Researcher: The target is a RES domain-containing protein from Balneolaceae: MEVFRITKSSYSRDLNGEGARRHGGRWNAVGTPMLYTSEHESLAALEVLAHISLASAPDDLALVAIHIPNPGKPRIIRPEQLPDHWRSYPASDELAEMGTQWIQSQDSLLLKVPSVLIPSEWNILINPGHPDFDTIDIREVRPFQFDDRLRN

The starting binder is a nanobody, numbered sequentially rather than by an antibody scheme: QVQLQESGGGLVQAGSSLRLACAATGSTVPPSNMGWYRQAPGKQRGMVAIILGDIFINYADSVKGRFTISRDNAKNTVYLQMNSLKPEDTATYYCHAAISELEGDYWETEHYWGQGTQVTVSS

Here is the predicted structure of the unmutated complex.
């Protein structure tokens, strides 16, 4: 199984979920490490576009492809299980509590969550504290830039 | 400091239109996200319409087809065109803006809220 994230190039080899731990995110409370990835490279790129104007896009981005040899049985949260406001921005604290409880449970290596941007597609959350975490590996790191035609 | 200036609220009759505007000032970086929320008395604040980045638009089901969000990035301004207003649309309308910065491998986001503008729709 392969999953994808986009980071600054200097952080492309960091898989420890430390940024999420420091800041909190949609699916994790502050203090809980979590590694955010997307099922597709294109979805990872769309997640970046939700945070920027293309005119101000960073020029030091990297695409990181992560290989998960033993994904096990991922836990899945479907849109029908979420509160009606789950796509809100800023993000609901309810979602962060759900993801934090999943981390603490050690239930699975992976949690599949719907993308706010494309609800029929999946972001893949990885528990850095799970016993099987050390089996995952970076397959590829390459420079990432948005196509110039998107600037129109 | 980033400031949000809302305008365009008021008292109107059902079926009327209003156009809200919100300008973001005091930032050298344009807001990545802008949107509109509303809160009626006794209710929780709820999303009305948001623009994420330049291209992702989402509406609450209750306003789809009646309200249109747009933004002018040159002015750092977001608009909400509200058509076919109903008494149920009566609320304080709040502008929201976010400025995001990629800190290594994670997005750090600061959120800003306006003071609100009242929209009252009479029967």
């Amino acid at each position: 199984m392969e999953v994808f994230r986009i980071t600054k190039s200097s952080y492309s080899r960091d898989l420890n979920g430390e940024g999420a731990r420091r800041h909190g995110g949609r699916w994790n409370a502050v203090g809980t490490p979590m590694l955010y990835t997307s099922e597709h490279e294109s979805l990872a790129a769309l997640e970046v576009l939700a945070h920027i104007s293309l005119a101000s896009a960073p020029d030091d981005l990297a695409l990181v492809a992560i290989h998960i040899p033993n994904p096990g049985k991922p836990r899945i949260i479907r849109p029908e299980q979420l509160p009606d406001h789950w796509r809100s921005y800023p993000a609901s604290d309810e979602l962060a509590e759900m993801g934090t409880q999943w981390i603490q449970s050690q239930d699975s290596l992976l949690l599949k969550v719907p993308s706010v941007l494309i609800p029929s597609e999946w972001n893949i959350l990885i528990n850095p504290g799970h016993p099987d975490f050390d089996t995952i590996d970076i397959r590829e790191v390459r420079p990432f830039q948005f196509d110039d035609r998107l600037r129109n | 400091q980033v400031q949000l200036q809302e305008s365009g609220g008021g008292l109107v009759q059902a079926g009327s239109s209003l156009r809200l505007a919100c300008a973001a000032t005091g930032s050298t970086v344009p807001p990545s996200n802008m949107g509109w929320y509303r809160q009626a008395p006794g209710k929780q604040r709820g999303m009305v319409a948001i623009i994420l980045g330049d291209i992702f638009i989402n509406y609450a089901d209750s306003v789809k087809g009646r309200f249109t969000i747009s933004r002018d990035n040159a002015k750092n301004t977001v608009y909400l065109q509200m058509n076919s207003l109903k008494p149920e649309d009566t609320a304080t309308y709040y502008c929201h803006a976010a400025i995001s910065e990629l800190e290594g491998d994670y997005w750090e986001t600061e959120h800003y809220w306006g003071q609100g503008t009242q929209v009252t729709v009479s029967s």

How does it sit?

Modeller: All structures and binding effects here are computed, with nothing measured. The binder's CDR3 reaches target Arg5, Lys8 and His23, and lays Trp107 against target Val48, His51 and Ile52. CDR2's Phe56 covers a hydrophobic patch including target Leu46 and Leu117. All three CDRs and the framework gather around target Tyr89 and Pro90. This design is our first template.

Researcher: What about p.Gly104Val with p.Glu108Ile in CDR3? The glycine shares a backbone hydrogen bond with target Lys8; the glutamate touches target His23.

Modeller: The mutant is predicted to bind more weakly. Isoleucine keeps the histidine contact, while valine meets target Tyr11 and gives up the backbone bond, possibly a poor trade.

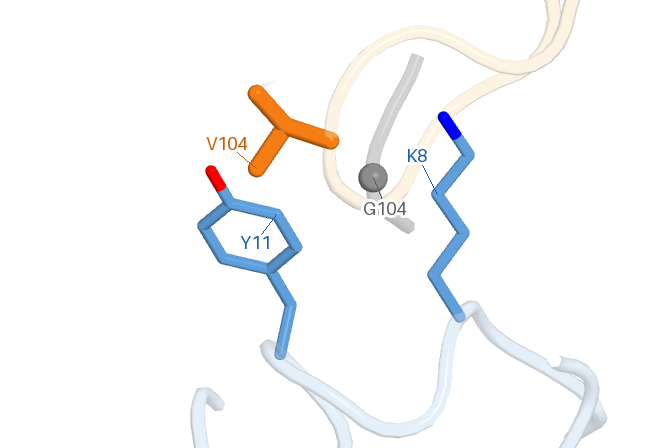
Binder p.Gly104Val near target Lys8 and Tyr11, with the old residue gray, the new orange and the target's blue. Throughout, dashed lines are the polar contacts of just the one model drawn; the text goes by what most predictions agree on, which may be fewer bonds.

Researcher: And p.Ser32Leu in CDR1 with p.Leu102Asp in CDR3? The old residues touch target His51 and Lys8, respectively.

Modeller: The calculation disfavors them. Leucine also reaches target Ile52 and Ser53, and aspartate forms a salt bridge with the lysine. However, CDR2 loses packing against target Ala50 and Ser53, which may outweigh those gains.

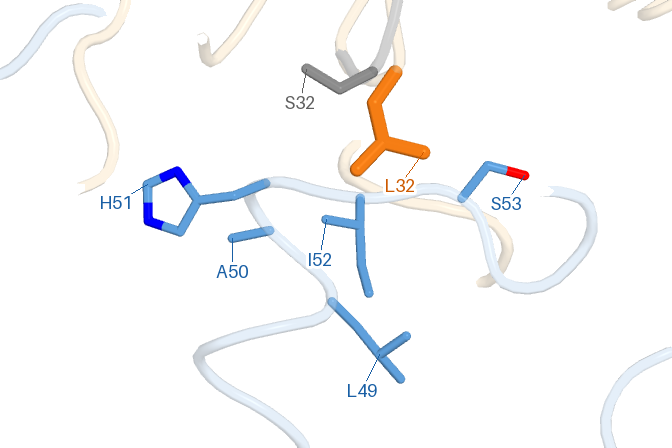
Binder p.Ser32Leu beside target His51, Ile52 and Ser53.

Researcher: Suppose p.Leu102Gln, beside target Lys8, accompanies p.Asp105Val, replacing CDR3's salt-bridge partner for target Arg5?

Modeller: Predicted binding is much weaker. Glutamine still touches the lysine, but valine meets only target Tyr11. Losing both the charge pair and a backbone bond to the arginine is a likely cause.

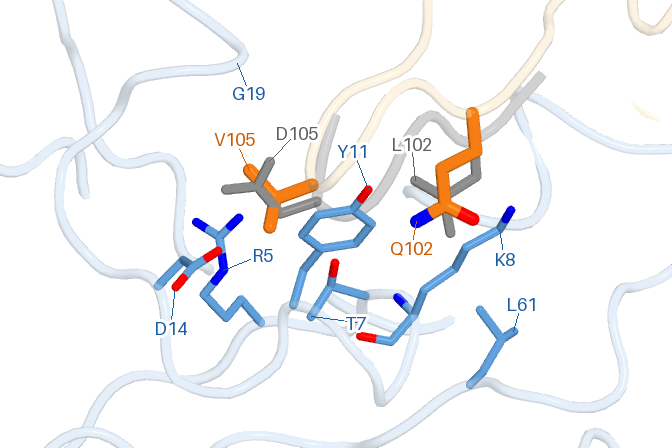
Binder p.Asp105Val and p.Leu102Gln near target Arg5, Lys8 and Tyr11.

Researcher: How about p.Asn33His with p.Tyr106Gly? The CDR1 asparagine hydrogen-bonds to target Tyr89; the CDR3 tyrosine nestles among target Gly19, Ala20, His23 and Tyr36.

Modeller: Predicted binding is about unchanged. Glycine sheds most of that packing, while histidine keeps the hydrogen bond, adds one to target Ala50's backbone and touches target His51. A gain may be masking a loss.

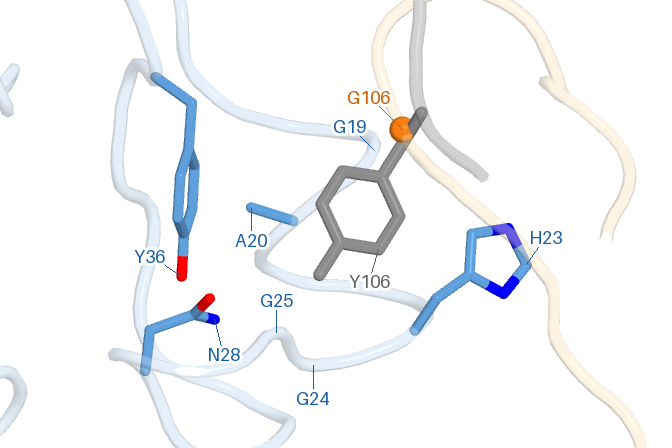
Binder p.Tyr106Gly among target Gly19, Ala20, His23 and Tyr36.

Researcher: What do p.Ser100Tyr and p.Glu108Arg do, where CDR3 meets target His51 and His23?

Modeller: This pair is disfavored by the calculation. Both contacts persist, and the new tyrosine hydrogen-bonds to target Tyr89. Binder His111 loses its contact with that ring, so the added bulk may disturb existing packing.

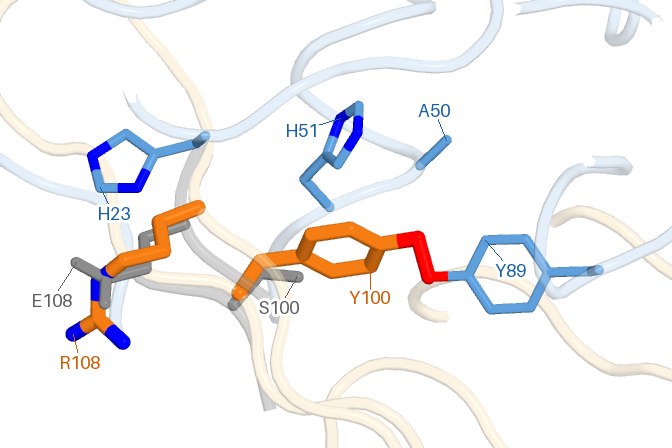
Binder p.Ser100Tyr and p.Glu108Arg with target His23, His51 and Tyr89.

Researcher: And p.Asp105Glu with p.Thr109Val? The aspartate pairs with target Arg5; the CDR3 threonine only grazes target His51 and Tyr89.

Modeller: The calculation finds little difference, so the template stays. Glutamate preserves the salt bridge and reaches target Tyr11, while valine remains peripheral. Either acidic side chain seems acceptable opposite the arginine.

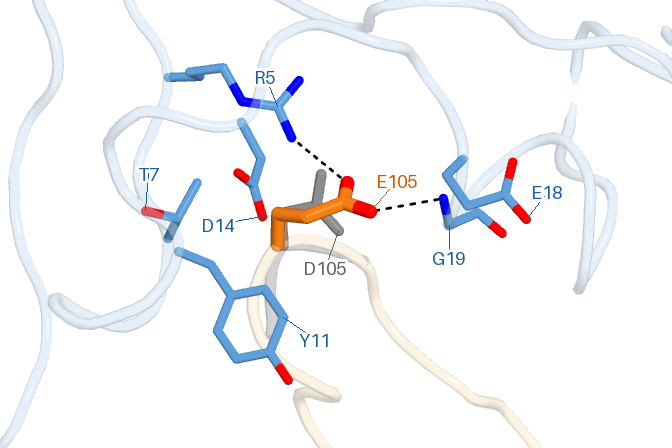
Binder p.Asp105Glu near target Arg5, Thr7 and Tyr11.

Researcher: In CDR2, what about p.Leu52Trp with p.Asp54Glu? The leucine rests on target Ala50 and Tyr89; the aspartate hydrogen-bonds to target Ser53 and Leu54.

Modeller: This mutant is predicted to bind more tightly and becomes the template. Tryptophan extends to target Val116 and Leu117, while glutamate makes little contact. Extra hydrophobic burial may help, as may a new hydrogen bond from binder Asn58 to target Arg87.

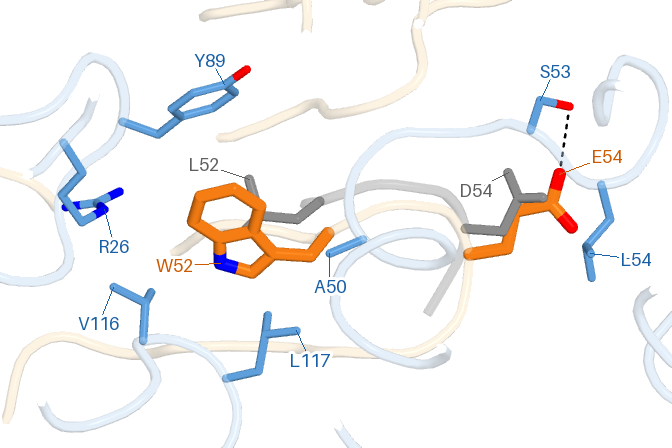
Binder p.Leu52Trp and p.Asp54Glu with target Ala50, Ser53, Tyr89, Val116 and Leu117.

Researcher: What follows from p.Asn58Ile with p.Gly104Tyr? That CDR2 asparagine bonds to target Arg87 and Val116, the glycine to target Lys8's backbone.

Modeller: The calculation favors the pair, and both carry forward. Those hydrogen bonds go, but isoleucine still leans on the arginine. Tyrosine lies against target Tyr11 and Arg22 and hydrogen-bonds to the latter, plausibly repaying the losses with a broader interface.

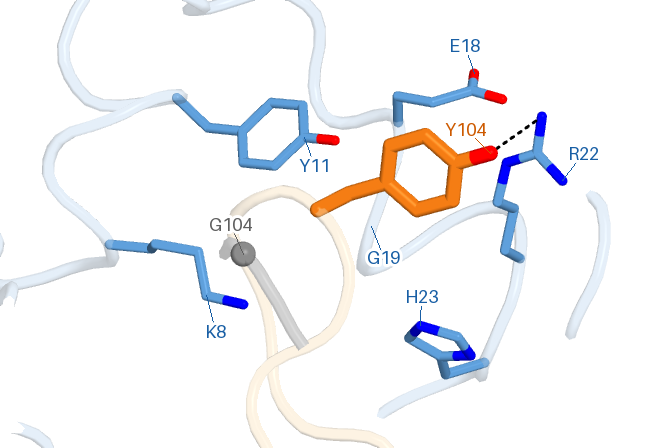
Binder p.Gly104Tyr near target Lys8, Tyr11 and Arg22.

Researcher: Consider p.Ile55Leu with p.Phe56Arg in CDR2. The isoleucine skims target Leu49; the phenylalanine covers target Leu46 and Leu117.

Modeller: The mutant is predicted to bind far more weakly. Neither new residue holds a lasting contact. Charged arginine is probably a poor substitute for an aromatic ring on this greasy patch.

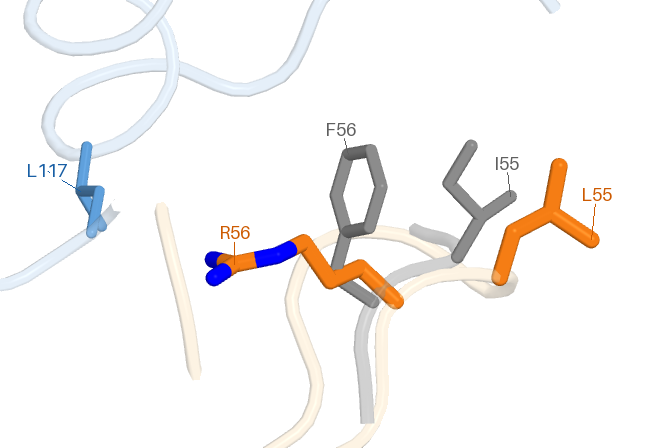
Binder p.Phe56Arg and p.Ile55Leu near target Leu117, with the old binder overlaid on the new pose.

Researcher: And p.Asn33Ser with p.His96Phe? The asparagine now bonds to target Ala50's backbone and touches target Tyr89; the CDR3 histidine sits against target Tyr89 and Pro90.

Modeller: They are strongly disfavored by the calculation. Phenylalanine keeps the histidine's partners, but serine hardly reaches its own. It may be too short, although binder His111 also loses contact with target Tyr89.

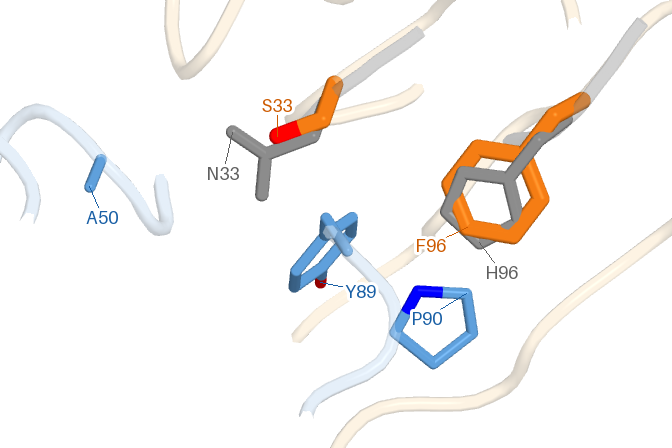
Binder p.His96Phe and p.Asn33Ser around target Ala50, Tyr89 and Pro90.

Researcher: What about p.Ile50Ser with p.Trp52Leu in CDR2? The isoleucine touches target Ser88; the tryptophan spans target Ala50, Tyr89, Val116 and Leu117.

Modeller: Tighter binding is predicted, making this the template. Leucine keeps only target Ala50 and Tyr89, but serine hydrogen-bonds to that tyrosine's backbone, and binder Asn33 regains its bond to the same residue. These polar contacts may be worth more than tryptophan's reach.

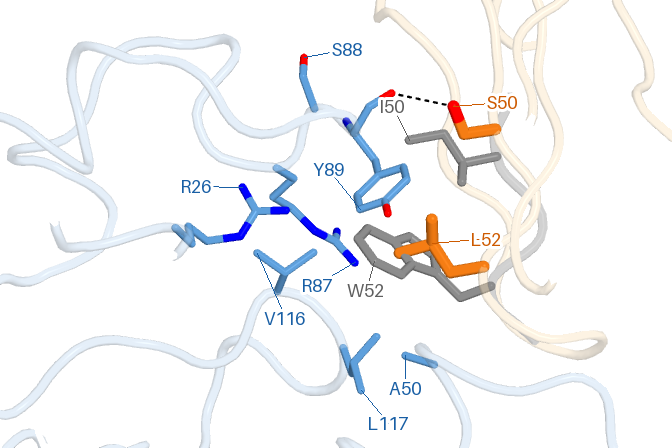
Binder p.Trp52Leu and p.Ile50Ser near target Ala50, Ser88, Tyr89 and Leu117.

Researcher: How does p.Asn33Leu with p.Glu103Leu fare? The asparagine bonds to target Ala50 and Tyr89; the CDR3 glutamate's backbone bonds to target His23.

Modeller: Modelled binding is far weaker. Binder Leu33 touches the tyrosine without either hydrogen bond, and binder Leu103 has no stable partner. Alongside the serine and histidine mutants, this suggests position 33 needs both polarity and reach.

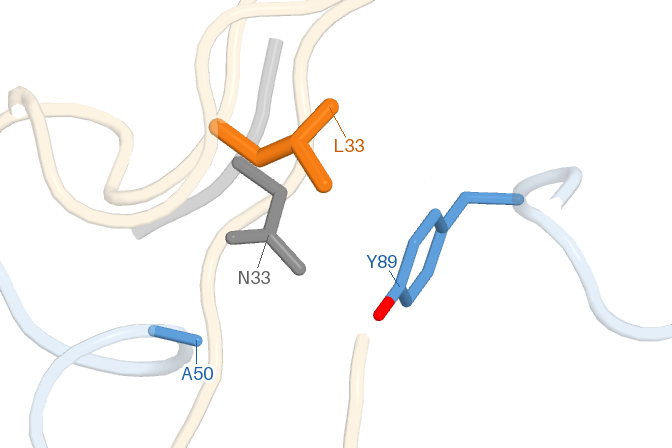
Binder p.Asn33Leu beside target Ala50 and Tyr89.

Researcher: And p.Leu52Phe with p.Leu102Ala? The first leucine contacts target Ala50 and Tyr89, the second target Thr7 and Lys8.

Modeller: The calculation strongly disfavors this mutant. Phenylalanine keeps the same partners, alanine loses the threonine, and binder Ser32, Asn33 and Glu54 lose hydrogen bonds. Those scattered losses may matter; bulk alone is an unconvincing explanation, since tryptophan was accommodated earlier.

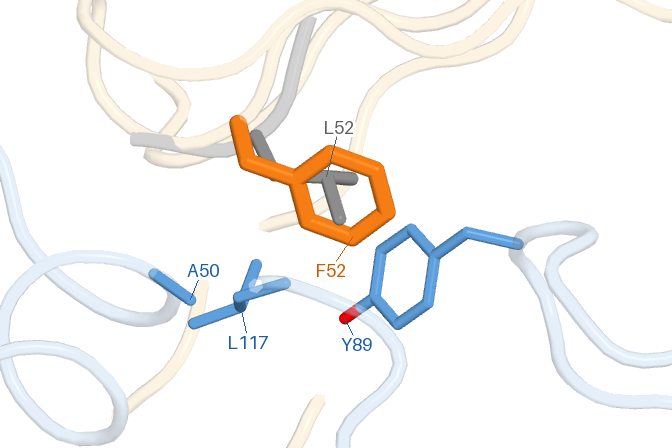
Binder p.Leu52Phe with target Ala50, Tyr89 and Leu117.

Researcher: What if p.Ser100Asp, beside target His51, joins p.Tyr104Lys, replacing the ring against target Tyr11 and Arg22?

Modeller: That mutant is expected to bind more weakly. Aspartate hydrogen-bonds to the histidine, but lysine puts a positive charge near the arginine and loses the bond to it. Repulsion probably contributes.

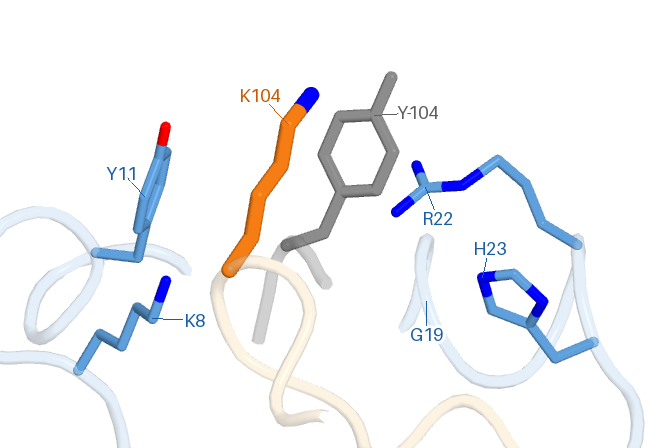
Binder p.Tyr104Lys near target Tyr11 and Arg22.

Researcher: Take p.Phe56Glu with p.Leu102Ala. The phenylalanine lies on target Leu46 and Leu117, the leucine on target Thr7 and Lys8.

Modeller: Much weaker binding is predicted. The binder cannot be placed reliably, so its new contacts are unknown. A charge facing the hydrophobic patch is a plausible cause, but the alanine also appeared in another strongly disfavored mutant.

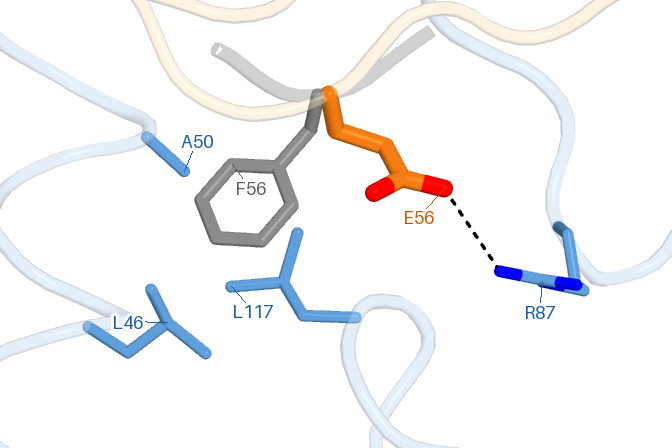
Binder p.Phe56Glu with target Leu46 and Leu117.

Researcher: What about the reversions p.Ser50Ile and p.Tyr104Gly? The serine bonds to target Tyr89's backbone; the tyrosine engages target Tyr11 and Arg22.

Modeller: Together they are predicted to weaken binding. Glycine recovers its backbone bond to target Lys8, while isoleucine makes only glancing contact. That apparently cannot replace the serine's bond and the aromatic packing.

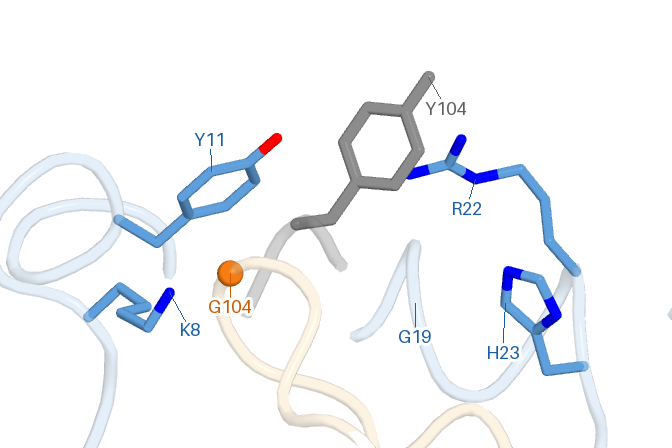
Binder p.Tyr104Gly near target Lys8, Tyr11 and Arg22.

Researcher: And p.Ser100Tyr with p.Tyr106Gly? The serine touches target His51; the tyrosine touches target Gly19, Ala20 and Tyr36.

Modeller: The calculation disfavors the combination. The new tyrosine bonds to target Tyr89, but glycine leaves its site nearly empty, and binder Trp107 loses a hydrogen bond to target His51. Either mutation could be responsible.

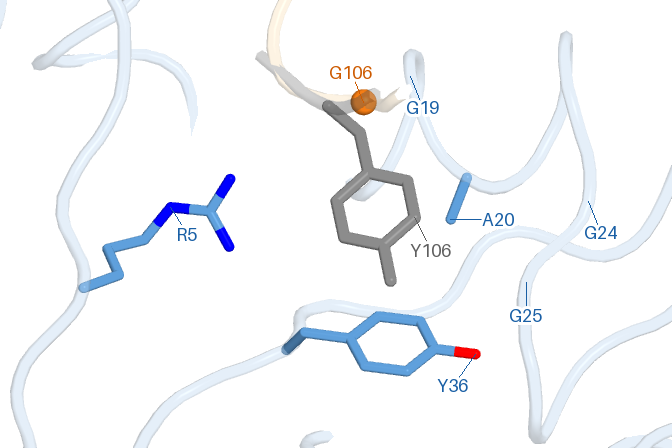
Binder p.Tyr106Gly beside target Gly19, Ala20 and Tyr36.

Researcher: How about p.Ser50Met with p.Trp107Lys? The serine bonds to target Tyr89's backbone; the tryptophan rests on target Val48, His51 and Ile52.

Modeller: This mutant is predicted to bind far more weakly. Methionine touches the tyrosine without bonding, lysine turns to target His23, and the whole binder shifts. The tryptophan's broad ring may anchor the pose.

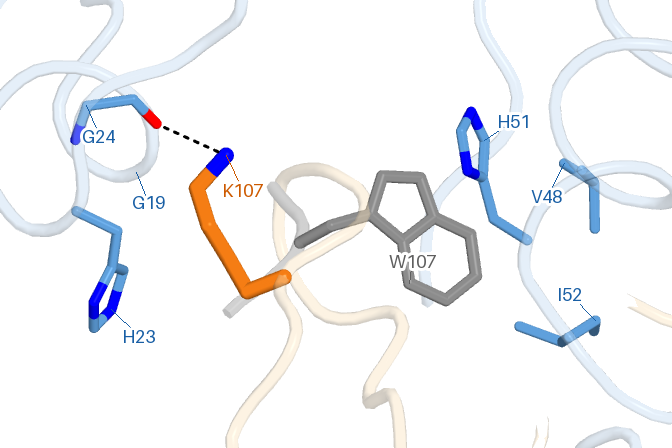
Binder p.Trp107Lys with target His23, Val48, His51 and Ile52.

Researcher: Which design comes out best overall?

Modeller: The template carrying p.Ile50Ser, p.Asp54Glu, p.Asn58Ile and p.Gly104Tyr, with Leu52 restored. It has a confidently modelled interface and is predicted to bind far more tightly than the start.

Its sequence is: QVQLQESGGGLVQAGSSLRLACAATGSTVPPSNMGWYRQAPGKQRGMVASILGEIFIIYADSVKGRFTISRDNAKNTVYLQMNSLKPEDTATYYCHAAISELEYDYWETEHYWGQGTQVTVSS

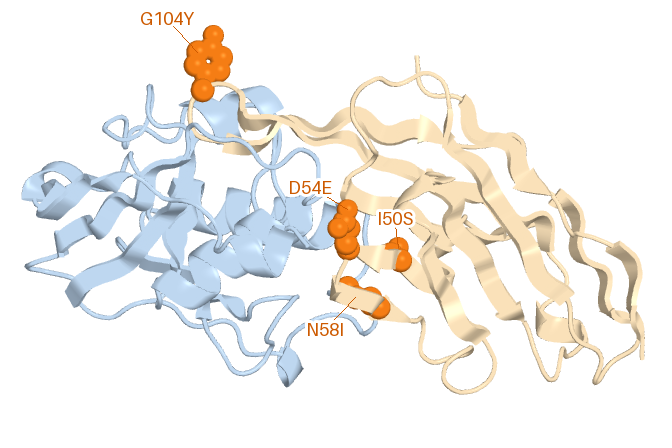
The final complex, with the target pale blue, the binder pale orange and side chains that differ from the start as orange spheres.

Researcher: What does this target want from a binder?

Modeller: The mutations came in pairs, so individual preferences are inferences. The predictions favor aromatic anchors: binder Phe56 on target Leu46 and Leu117, binder Trp107 on target Val48, His51 and Ile52, and binder Tyr104 on target Tyr11 and Arg22. Around target Tyr89, they favor hydrogen bonds from binder Asn33 and Ser50, with binder Leu52 packing alongside. Opposite target Arg5, they favor an acid at binder position 105.

On the binder, they disfavor charges at 56 or 107, lysine at 104, serine or leucine at 33, and valine at 105. Every mutant replacing Ser100 or Leu102 is also disfavored, even when it adds a hydrogen bond or salt bridge, so a new contact should be weighed against what its neighbors lose.